Supplementary note: sequence changes in a nanobody facing an acidic and greasy surface of an archaeal nucleoside phosphorylase domain-containing protein

The surface considered here poses a mixed chemical problem. Acidic side chains are scattered over it, and between them lie greasy and aromatic patches with exposed stretches of backbone. A binder must answer the negative charge without burying its own charges where they find no partner, and must cover the greasy parts without forcing in more bulk than they accommodate. The target is a nucleoside phosphorylase domain-containing protein from Archaea, possibly one domain of a longer chain. The binder is a nanobody, a single antibody domain that makes contact mainly through three variable loops. All the structures and rankings described below were computed, and none was measured.

Target sequence: MVMEDLIADGAETFLSIGLAGCLSESVAMGEFVVCEKAIRDEGTSHHYVESETYARPSDSVVTTIRETLREREEPFHVGPSWTTDAVYQETRAEVERYADQGVLTVEMEAATVFTVAAYRGVDAGAMFVVSDYLGPSEWEPNFHLAEEDLRQLGDTAKSVLVRIRGSTGTTA

Starting nanobody sequence: DVQLVESGGGLVQPGGSLRLSCAASESIFGVRYLAWYRQGPGEQRELVAVISSGDRTEYADSVKGRFTISRDNAKNMVYLLMSNLRPEDTAVYYCNRLRAGPWGQGTQVTVSS

Modelled complex:
């Protein structure tokens, strides 16, 4: 696992970023979502921890992400994600069930990253840009509209990591 | 939340023009995508036009070449200029962020001879 190799090399903070499907009408296309917690519907995290439904990011990383987005004046939401190995296999019933629980996004990575990070004692967070909507829509915009959003997400992620490295903490 | 209020609808003859307006309660400067939707009688709401924060636009095939979306960030306004209107353009038109709720009241456009 690439993450384990990086931890062995001394990496202390991990930030999962990418596109996510949207489960909520309150989150618009191209908007950013900061992952509050992730439903573990994938196989990898269960090799590390068996007993919990959710994997959780580091509070410090979530705080830094939110502060960075506010300073950049980028609108964002905070909420749960559904991490699944089978993104294209979602049923309407599953989507409705998770949406009713307040889950905002679906993607393939966050729960694994959070679980491994917690197990190995390193920090992790995740943020996404919504690229599609799983609700009742019959026409979808061209994917090229998301390219600028993904670029902006990457720039924000770089700023987050710089801020973590340069942080003086609250006790200075 | 940004609240969006549609206006400018009305009754118009085929071939006519209308300009719809959408007033935002707050700044739209950072809003990445703004869109117009419409819902005809007994139909699902459909996306008609979208405009990015960089003023790039896309349109449904049924309106391409006839409709023009624009945004004025300084006035917190989104517009839909509709030209060469047809009876099938009859619908309630809504403005919103792309693929988001909640929805406003909309503005009725009726194209009829």
């Amino acid at each position: 696992m690439v993450m384990e190799d990086l931890i062995a090399d001394g990496a202390e903070t991990f930030l999962s970023i990418g596109l996510a499907g949207c489960l909520s009408e309150s989150v618009a296309m191209g908007e950013f979502v900061v992952c509050e917690k992730a439903i573990r519907d994938e196989g990898t995290s269960h090799h590390y921890v068996e007993s919990e439904t959710y994997a959780r990011p580091s509070d410090s990383v979530v705080t830094t992400i939110r502060e960075t987005l506010r300073e950049r004046e980028e609108p964002f939401h905070v909420g749960p994600s559904w991490t699944t190995d089978a993104v294209y296999q979602e049923t309407r019933a599953e989507v409705e069930r998770y949406a009713d629980q307040g889950v905002l996004t679906v993607e393939m990575e966050a729960a694994t990253v959070f679980t491994v990070a917690a197990y190995r004692g390193v920090d992790a967070g995740a943020m996404f840009v919504v690229s599609d909507y799983l609700g009742p829509s019959e026409w979808e915009p061209n994917f090229h509209l998301a390219e600028e959003d993904l670029r902006q997400l990457g720039d924000t992620a770089k700023s987050v990591l710089v801020r973590i490295r340069g942080s003086t903490g609250t006790t200075a | 939340d940004v609240q969006l209020v549609e206006s400018g609808g009305g009754l118009v003859q085929p071939g006519g023009s209308l300009r719809l307006s959408c007033a935002a309660s707050e700044s739209i400067f950072g809003v990445r995508y703004l869109a117009w939707y419409r819902q005809g009688p007994g139909e699902q709401r459909e996306l008609v036009a979208v405009i990015s924060s960089g003023d790039r636009t896309e349109y449904a095939d049924s309106v391409k070449g006839r409709f023009t979306i624009s945004r004025d960030n300084a006035k917190n306004m989104v517009y839909l200029l509709m030209s060469n209107l047809r009876p099938e353009d009859t619908a309630v038109y809504y403005c919103n962020r792309l693929r988001a709720g909640p929805w406003g009241q909309g503005t009725q456009v009726t194209v009829s001879s």

Residues are numbered sequentially along each chain as shown, not by an antibody scheme. Each trial was made in the parent sequence, meaning the best-ranked design up to that point, which at first was the starting nanobody. The model gave no trustworthy placement of that nanobody on the target, so the contacts of its residues could not be assigned.

The first trial placed lysine in place of Arg99, in the third loop. What Arg99 touched was unknown. Predicted affinity was essentially unchanged, and the parent sequence was kept. The mutant had no reliable placement either. Both side chains are long and positively charged, which may be why the exchange mattered so little.

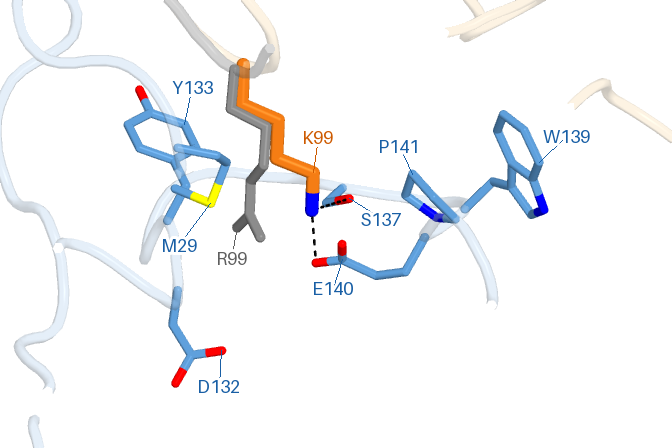
Close-up of lysine in place of Arg99, with the old side chain in gray, the new one in orange and the target's Met29, Asp132, Tyr133, Ser137, Trp139, Glu140 and Pro141 in blue. Each close-up shows one of several predicted models, with close polar atoms joined by dashes; the discussion ignores those that don't recur across predictions.

The second trial put arginine in place of Gly101, near the end of the third loop, where the contacts of the glycine were likewise unresolved. The mutant ranked level with the parent sequence, which stayed as it was. No dependable contacts appeared for Arg101, so the structures do not explain the result.

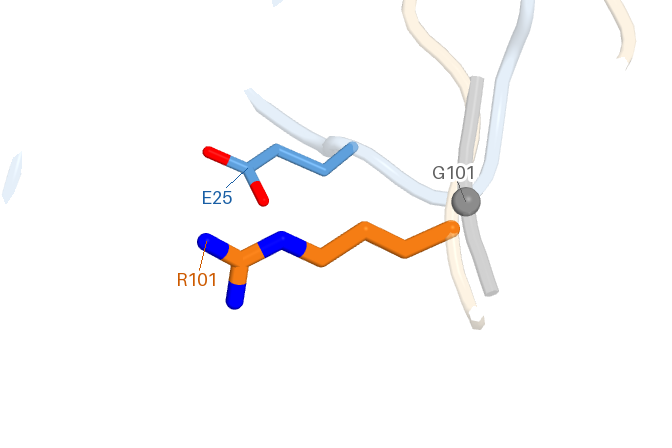
Close-up of arginine in place of Gly101, with the target's Glu25.

In the third trial the same glycine was exchanged for threonine, a smaller, uncharged residue. Again there was no meaningful change in the prediction, and the mutation was not carried forward. Thr101 had no dependable contacts, and the model offers no reason for the result.

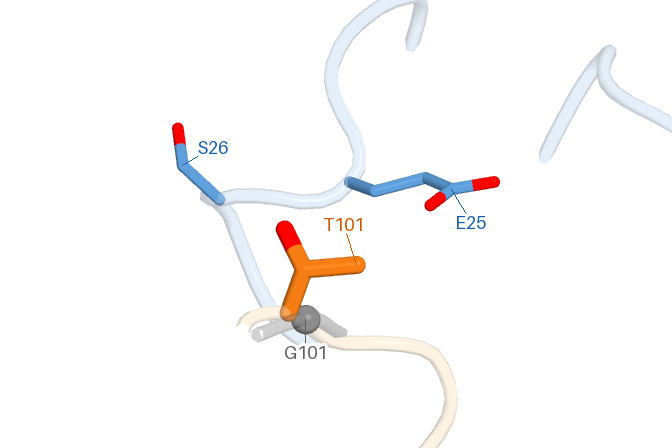
Close-up of threonine in place of Gly101, with the target's Glu25 and Ser26.

The fourth trial turned to the first loop, with leucine in place of Gly30. The glycine has no side chain, and its surroundings were not resolved. Predicted binding was about as strong as before, and the parent sequence was retained. Leu30 also lacked a trustworthy placement. A greasy side chain brings nothing to pair with acidic neighbors, which may be why it gained nothing.

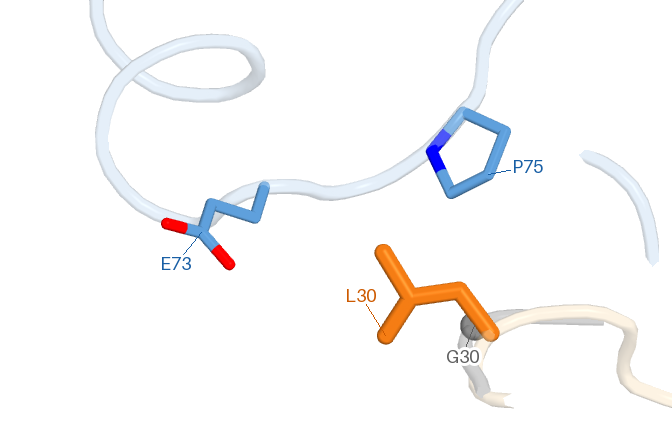
Close-up of leucine in place of Gly30, with the target's Glu73 and Pro75.

Trial five combined three mutations: lysine in place of Arg32 in the first loop, and tyrosine in place of Arg97 and valine in place of Arg99 in the third. None of the three arginines had assigned contacts. The triple mutant ranked worse, and the parent sequence stood. No reliable contacts emerged. Two positive charges had been removed opposite an acidic surface, a plausible cause, but the trial cannot say which mutation did the harm.

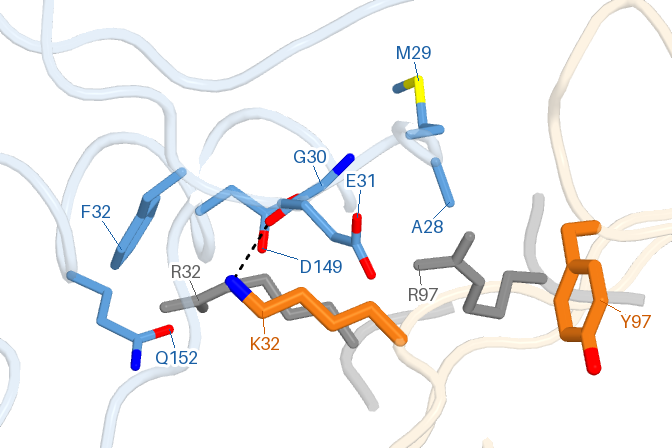
Close-up of lysine in place of Arg32 and tyrosine in place of Arg97, with the target's Ala28, Met29, Gly30, Glu31, Phe32, Asp149 and Gln152.

Trial six also joined three mutations: tyrosine in place of Arg32, phenylalanine in place of the neighboring Tyr33, and glutamine in place of Glu58 in the second loop. The contacts of the original residues were still unresolved. This mutant came out behind in the prediction and was set aside. It too lacked a dependable placement. Loss of the charge at position 32 may have contributed, though the three effects cannot be separated.

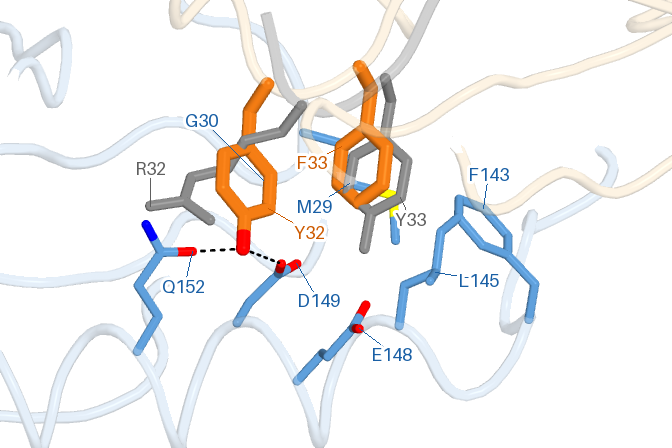
Close-up of tyrosine in place of Arg32 and phenylalanine in place of Tyr33, with the target's Met29, Gly30, Phe143, Leu145, Glu148, Asp149 and Gln152.

The seventh trial put glycine in place of Leu98, in the middle of the third loop, which removed the side chain of a residue with no assigned contacts. Predicted affinity barely moved, and the parent sequence was kept. Gly98 could not be placed with confidence, so the structures leave this tolerance unexplained.

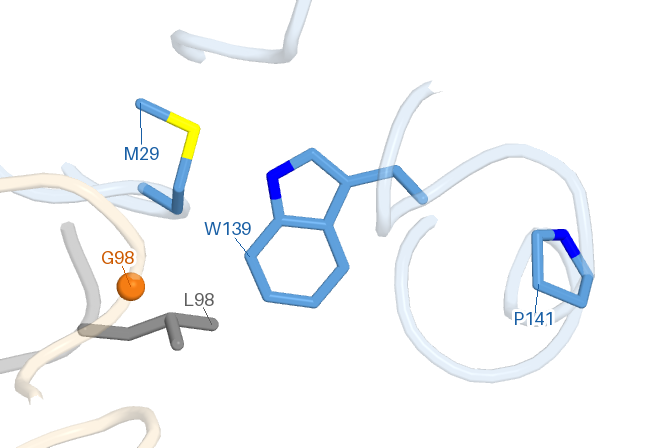
Close-up of glycine in place of Leu98, with the target's Met29, Trp139 and Pro141.

Trial eight returned to the first loop, with arginine in place of Gly30, whose contacts were unknown. This mutant ranked better and became the new parent sequence. Arg30 was modelled in a salt bridge with the target's Glu73, with a hydrogen bond to that residue's backbone and packing against Glu73 and Pro75. The likely reason is charge: arginine can pair with the glutamate, as the leucine tried earlier could not.

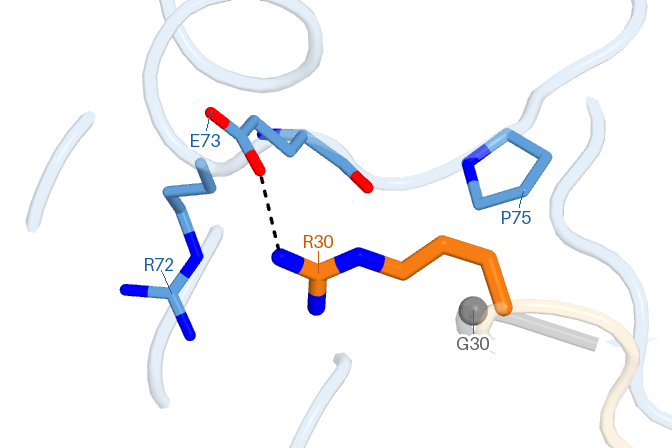
Close-up of arginine in place of Gly30, with the target's Arg72, Glu73 and Pro75.

In trial nine, aspartate took the place of Leu98. In the new parent sequence, Leu98 packed against the target's Met29 and shared a backbone-to-backbone hydrogen bond with it. The mutant was expected to be a weaker binder, and Leu98 remained. Asp98 had no reliable placement. A negative charge is poorly suited to a spot beside a greasy methionine on an acidic surface, which probably explains the loss.

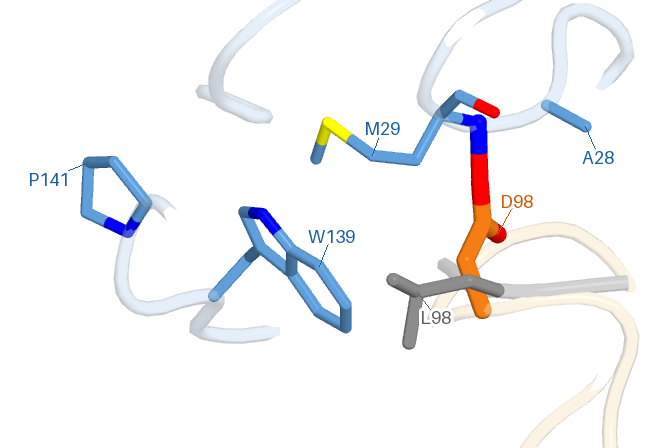
Close-up of aspartate in place of Leu98, with the target's Ala28, Met29, Trp139 and Pro141.

Trial ten put glutamine in place of Tyr33. The tyrosine had packed against the target's Met29, Gly30, Leu145 and Asp149 and formed a hydrogen bond with Asp149. The mutant came out ahead in the prediction and was carried forward. Gln33 kept the bond to Asp149, added one to the backbone of Leu145, and still packed against Met29, Gly30 and Leu145. In the second loop, Val50 and Ser52 now met Leu145, and Ser53 met Glu148. Two hydrogen bonds disappeared: one from Arg32 to the backbone of Gly30, and one between the backbones of Gly101 and Glu25. The smaller polar side chain may have let the second loop come closer.

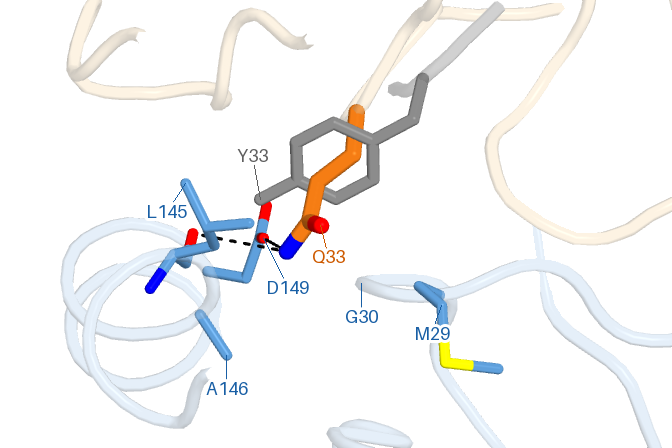
Close-up of glutamine in place of Tyr33, with the target's Met29, Gly30, Leu145, Ala146 and Asp149.

Trial eleven replaced three arginines at once: methionine for Arg30, leucine for Arg56 in the second loop, and phenylalanine for Arg97. In the parent sequence, Arg30 packed against the target's Pro75. Arg56 packed against His144 and formed a salt bridge with Glu147, while Arg97 packed against Ala28 and Glu31 and formed a salt bridge with Glu31. Predicted binding was far weaker, and the parent sequence was retained. The trustworthy placement was lost. Removing three positive charges from an acidic site is a reasonable explanation, but the share of each mutation is unknown.

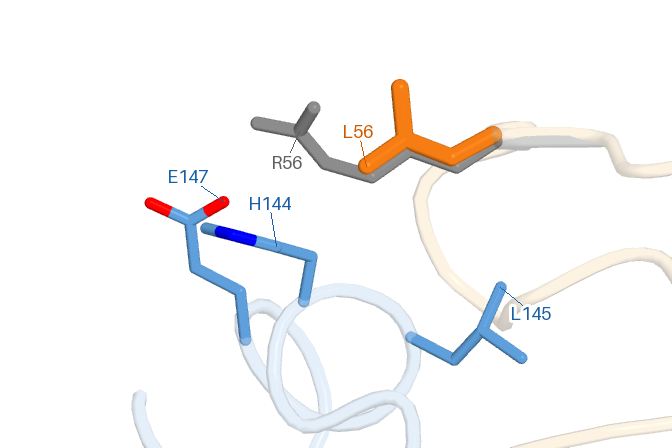
Close-up of leucine in place of Arg56, with the mutant laid onto the earlier design's pose and the target's His144, Leu145 and Glu147 shown.

Trial twelve combined glutamate in place of Arg32, lysine in place of Arg56 and valine in place of Arg99. Arg32 had formed salt bridges with the target's Glu74 and Asp149, bonded to Gln152, and packed against Gly30, Phe32 and Asp149. Arg56 had the contacts described above, and Arg99 packed against Met29 and Tyr133 and bonded to Ser137. The mutant ranked far worse and was dropped, again without a dependable placement. Glutamate at position 32 would face acidic residues with a like charge, a probable contributor, although the trial does not isolate it.

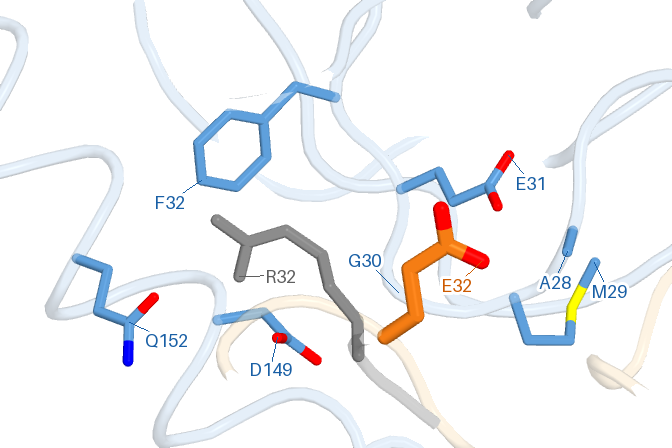
Close-up of glutamate in place of Arg32, with the mutant laid onto the earlier design's pose and the target's Ala28, Met29, Gly30, Glu31, Phe32, Asp149 and Gln152 shown.

Trial thirteen made a single mutation in the second loop, tyrosine in place of Ser52, which had packed against the target's Leu145. Predicted affinity fell sharply, and the serine stayed. No reliable contacts remained for Tyr52. Its much larger side chain probably did not fit where the small serine had.

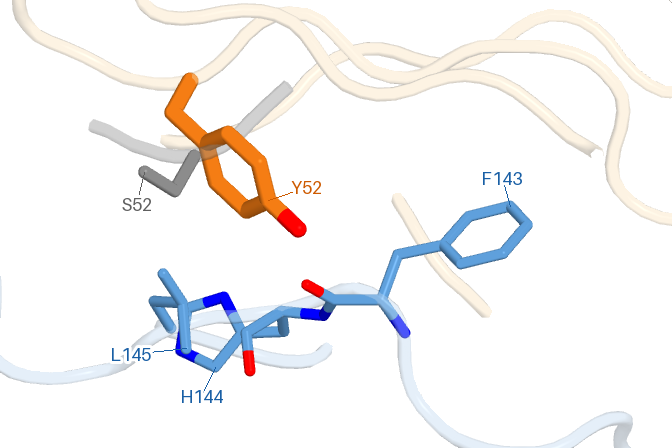
Close-up of tyrosine in place of Ser52, with the target's Phe143, His144 and Leu145.

Trial fourteen tested histidine in place of Arg32 alone. The arginine's contacts were those listed in trial twelve, including both salt bridges. The mutant was expected to be a much weaker binder, and the parent sequence was left unchanged. His32 had no trustworthy placement. Histidine is shorter and mostly uncharged at neutral pH, so it would be a poor substitute for arginine's charge pairing.

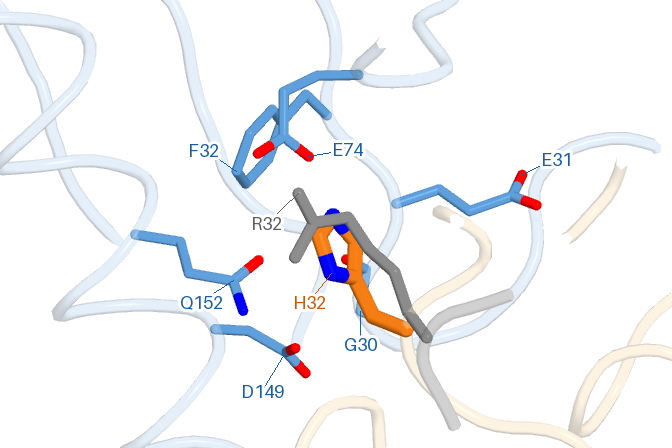
Close-up of histidine in place of Arg32, with the target's Gly30, Glu31, Phe32, Glu74, Asp149 and Gln152.

Trial fifteen brought together methionine in place of Arg56, glutamine in place of Glu58 and tyrosine in place of Leu98. Arg56 had packed against the target's His144 and paired with Glu147, Glu58 had packed against Asn142 and Leu145, and Leu98 had met Met29 through packing and a backbone-to-backbone hydrogen bond. The triple mutant ranked far better and became the parent sequence. Met56 packed against His144 and Leu145, Gln58 packed against Trp139 and bonded to Asn142, and Tyr98 kept both contacts with Met29. Exchanging a charged residue for a greasy one beside Leu145 may have helped, but the gain belongs to the three mutations together.

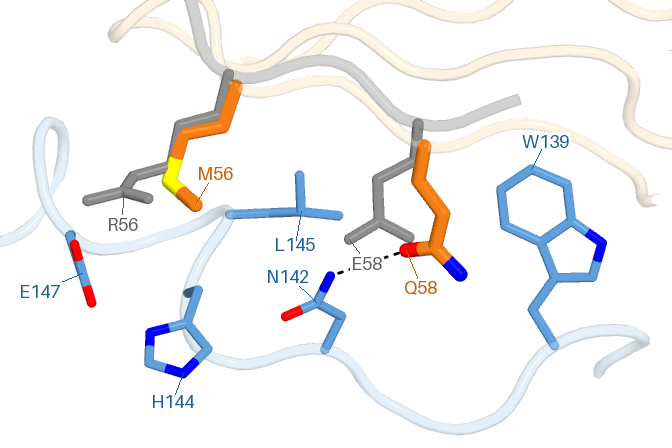
Close-up of glutamine in place of Glu58 and methionine in place of Arg56, with the target's Trp139, Asn142, His144, Leu145 and Glu147.

Trial sixteen put glycine in place of Arg99, which in the parent sequence packed against the target's Met29 and Tyr133 and bonded to the backbone of Trp139. The prediction showed no real difference, and the arginine stayed. Gly99 made only marginal contact with Glu25 and Val27, and Arg30 lost its packing against Glu73 and its hydrogen bond to that residue's backbone. Why these losses cost so little is not evident from the contacts.

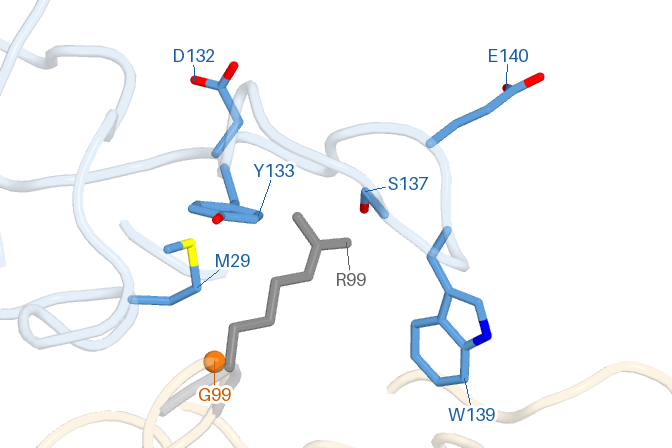
Close-up of glycine in place of Arg99, with the target's Met29, Asp132, Tyr133, Ser137, Trp139 and Glu140.

Trial seventeen put tryptophan in place of Gln33, which was bonded to the target's Asp149 and to the backbone of Leu145 and packed against Met29, Gly30 and Leu145. Predicted binding was far weaker, and the glutamine was kept. The mutant had no dependable placement. Tryptophan is much bulkier than glutamine, and excess size is the likeliest cause.

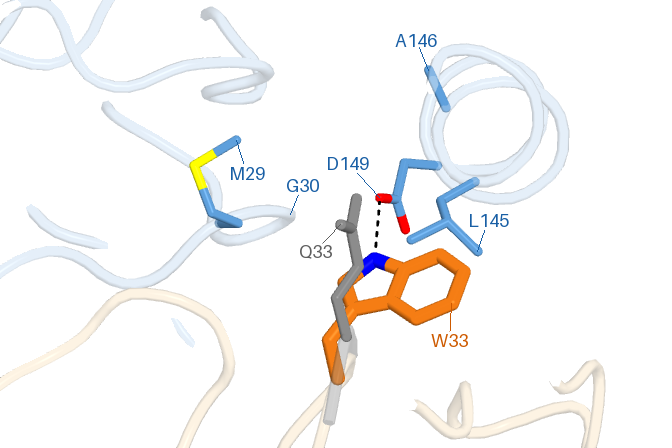
Close-up of tryptophan in place of Gln33, with the target's Met29, Gly30, Leu145, Ala146 and Asp149.

Trial eighteen paired that tryptophan with isoleucine in place of Arg97 and valine in place of Tyr98. Gln33 and Tyr98 had the contacts already described, and Arg97 packed against the target's Ala28 and Glu31 and formed a salt bridge with Glu31. The mutant came out far behind in the prediction, and the parent sequence stood. Trp33 did pack against Met29, Leu145 and Glu148 and bonded to Asp149, but the bond to the backbone of Leu145 was gone. Ile97 grazed Ala28, and Val98 packed against Met29 without the backbone bond. Arg30, Arg32 and Gln58 also lost packing against Pro75, Asp149 and Trp139. The missing charge pair with Glu31 may have contributed, though the mutations cannot be judged separately.

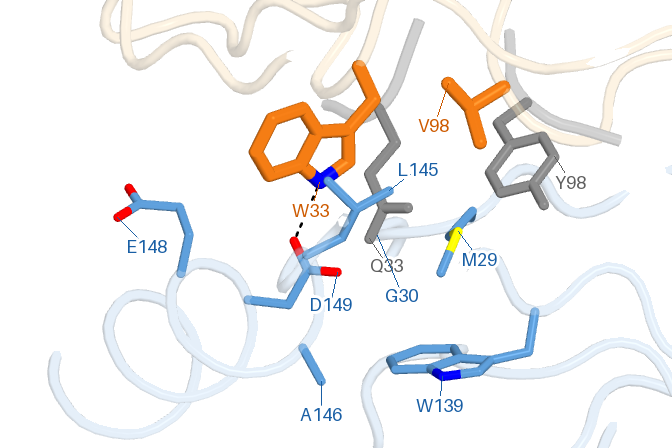
Close-up of tryptophan in place of Gln33 and valine in place of Tyr98, with the target's Met29, Gly30, Trp139, Leu145, Ala146, Glu148 and Asp149.

The best-ranked design overall was therefore the product of trial fifteen. It carried Arg30, Gln33, Met56, Gln58 and Tyr98, and its predicted binding was far stronger than that of the starting nanobody. Its modelled interface deserves moderate confidence.

Final nanobody sequence: DVQLVESGGGLVQPGGSLRLSCAASESIFRVRQLAWYRQGPGEQRELVAVISSGDMTQYADSVKGRFTISRDNAKNMVYLLMSNLRPEDTAVYYCNRYRAGPWGQGTQVTVSS

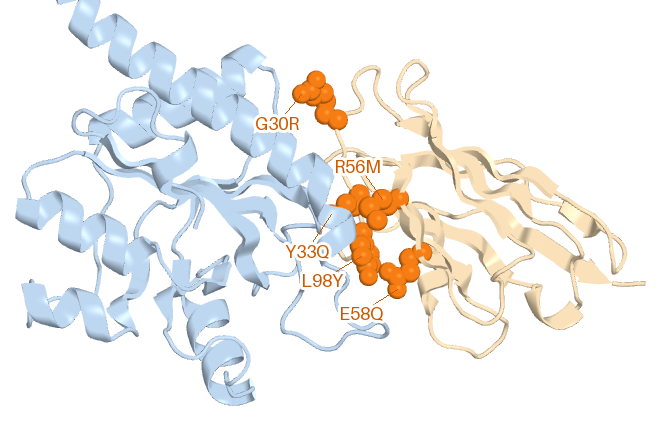
The whole final complex, with the target in pale blue, the binder in pale orange and the side chains that differ from the start as orange spheres.

Taken together, the predictions favor a binder that meets this target's acidic residues with arginines in the first and third loops and covers its greasy patch with modest side chains. Arginine suited position 30, beside Glu73 and Pro75, where leucine had brought no gain. Position 32 favored arginine, near Asp149 and Gln152: histidine alone was heavily penalized, and lysine, tyrosine and glutamate appeared only in combinations that lost. Arginine at position 97, paired with Glu31, was also favored, although its replacements were never tested alone.

Position 33 called for a polar side chain of moderate size, able to bond to Asp149 and the backbone of Leu145. Glutamine outranked tyrosine, and tryptophan was strongly disfavored. Position 52 needed to stay small against Leu145. Met56, Gln58 and Tyr98 were favored as a group, covering His144 and Leu145, Trp139 and Asn142, and Met29 respectively, but their separate merits remain open. Among unchanged residues, Leu47 packed against Trp139 and made a hydrogen bond through its own backbone to Glu138, while Val50 packed against Trp139 and Leu145. Position 99 tolerated lysine and glycine, and position 101 tolerated arginine and threonine in the starting sequence, so neither side chain appears critical. The changes to avoid, on these predictions, are a negative charge at position 98, large aromatic groups at positions 33 and 52, and the loss of arginine at position 32.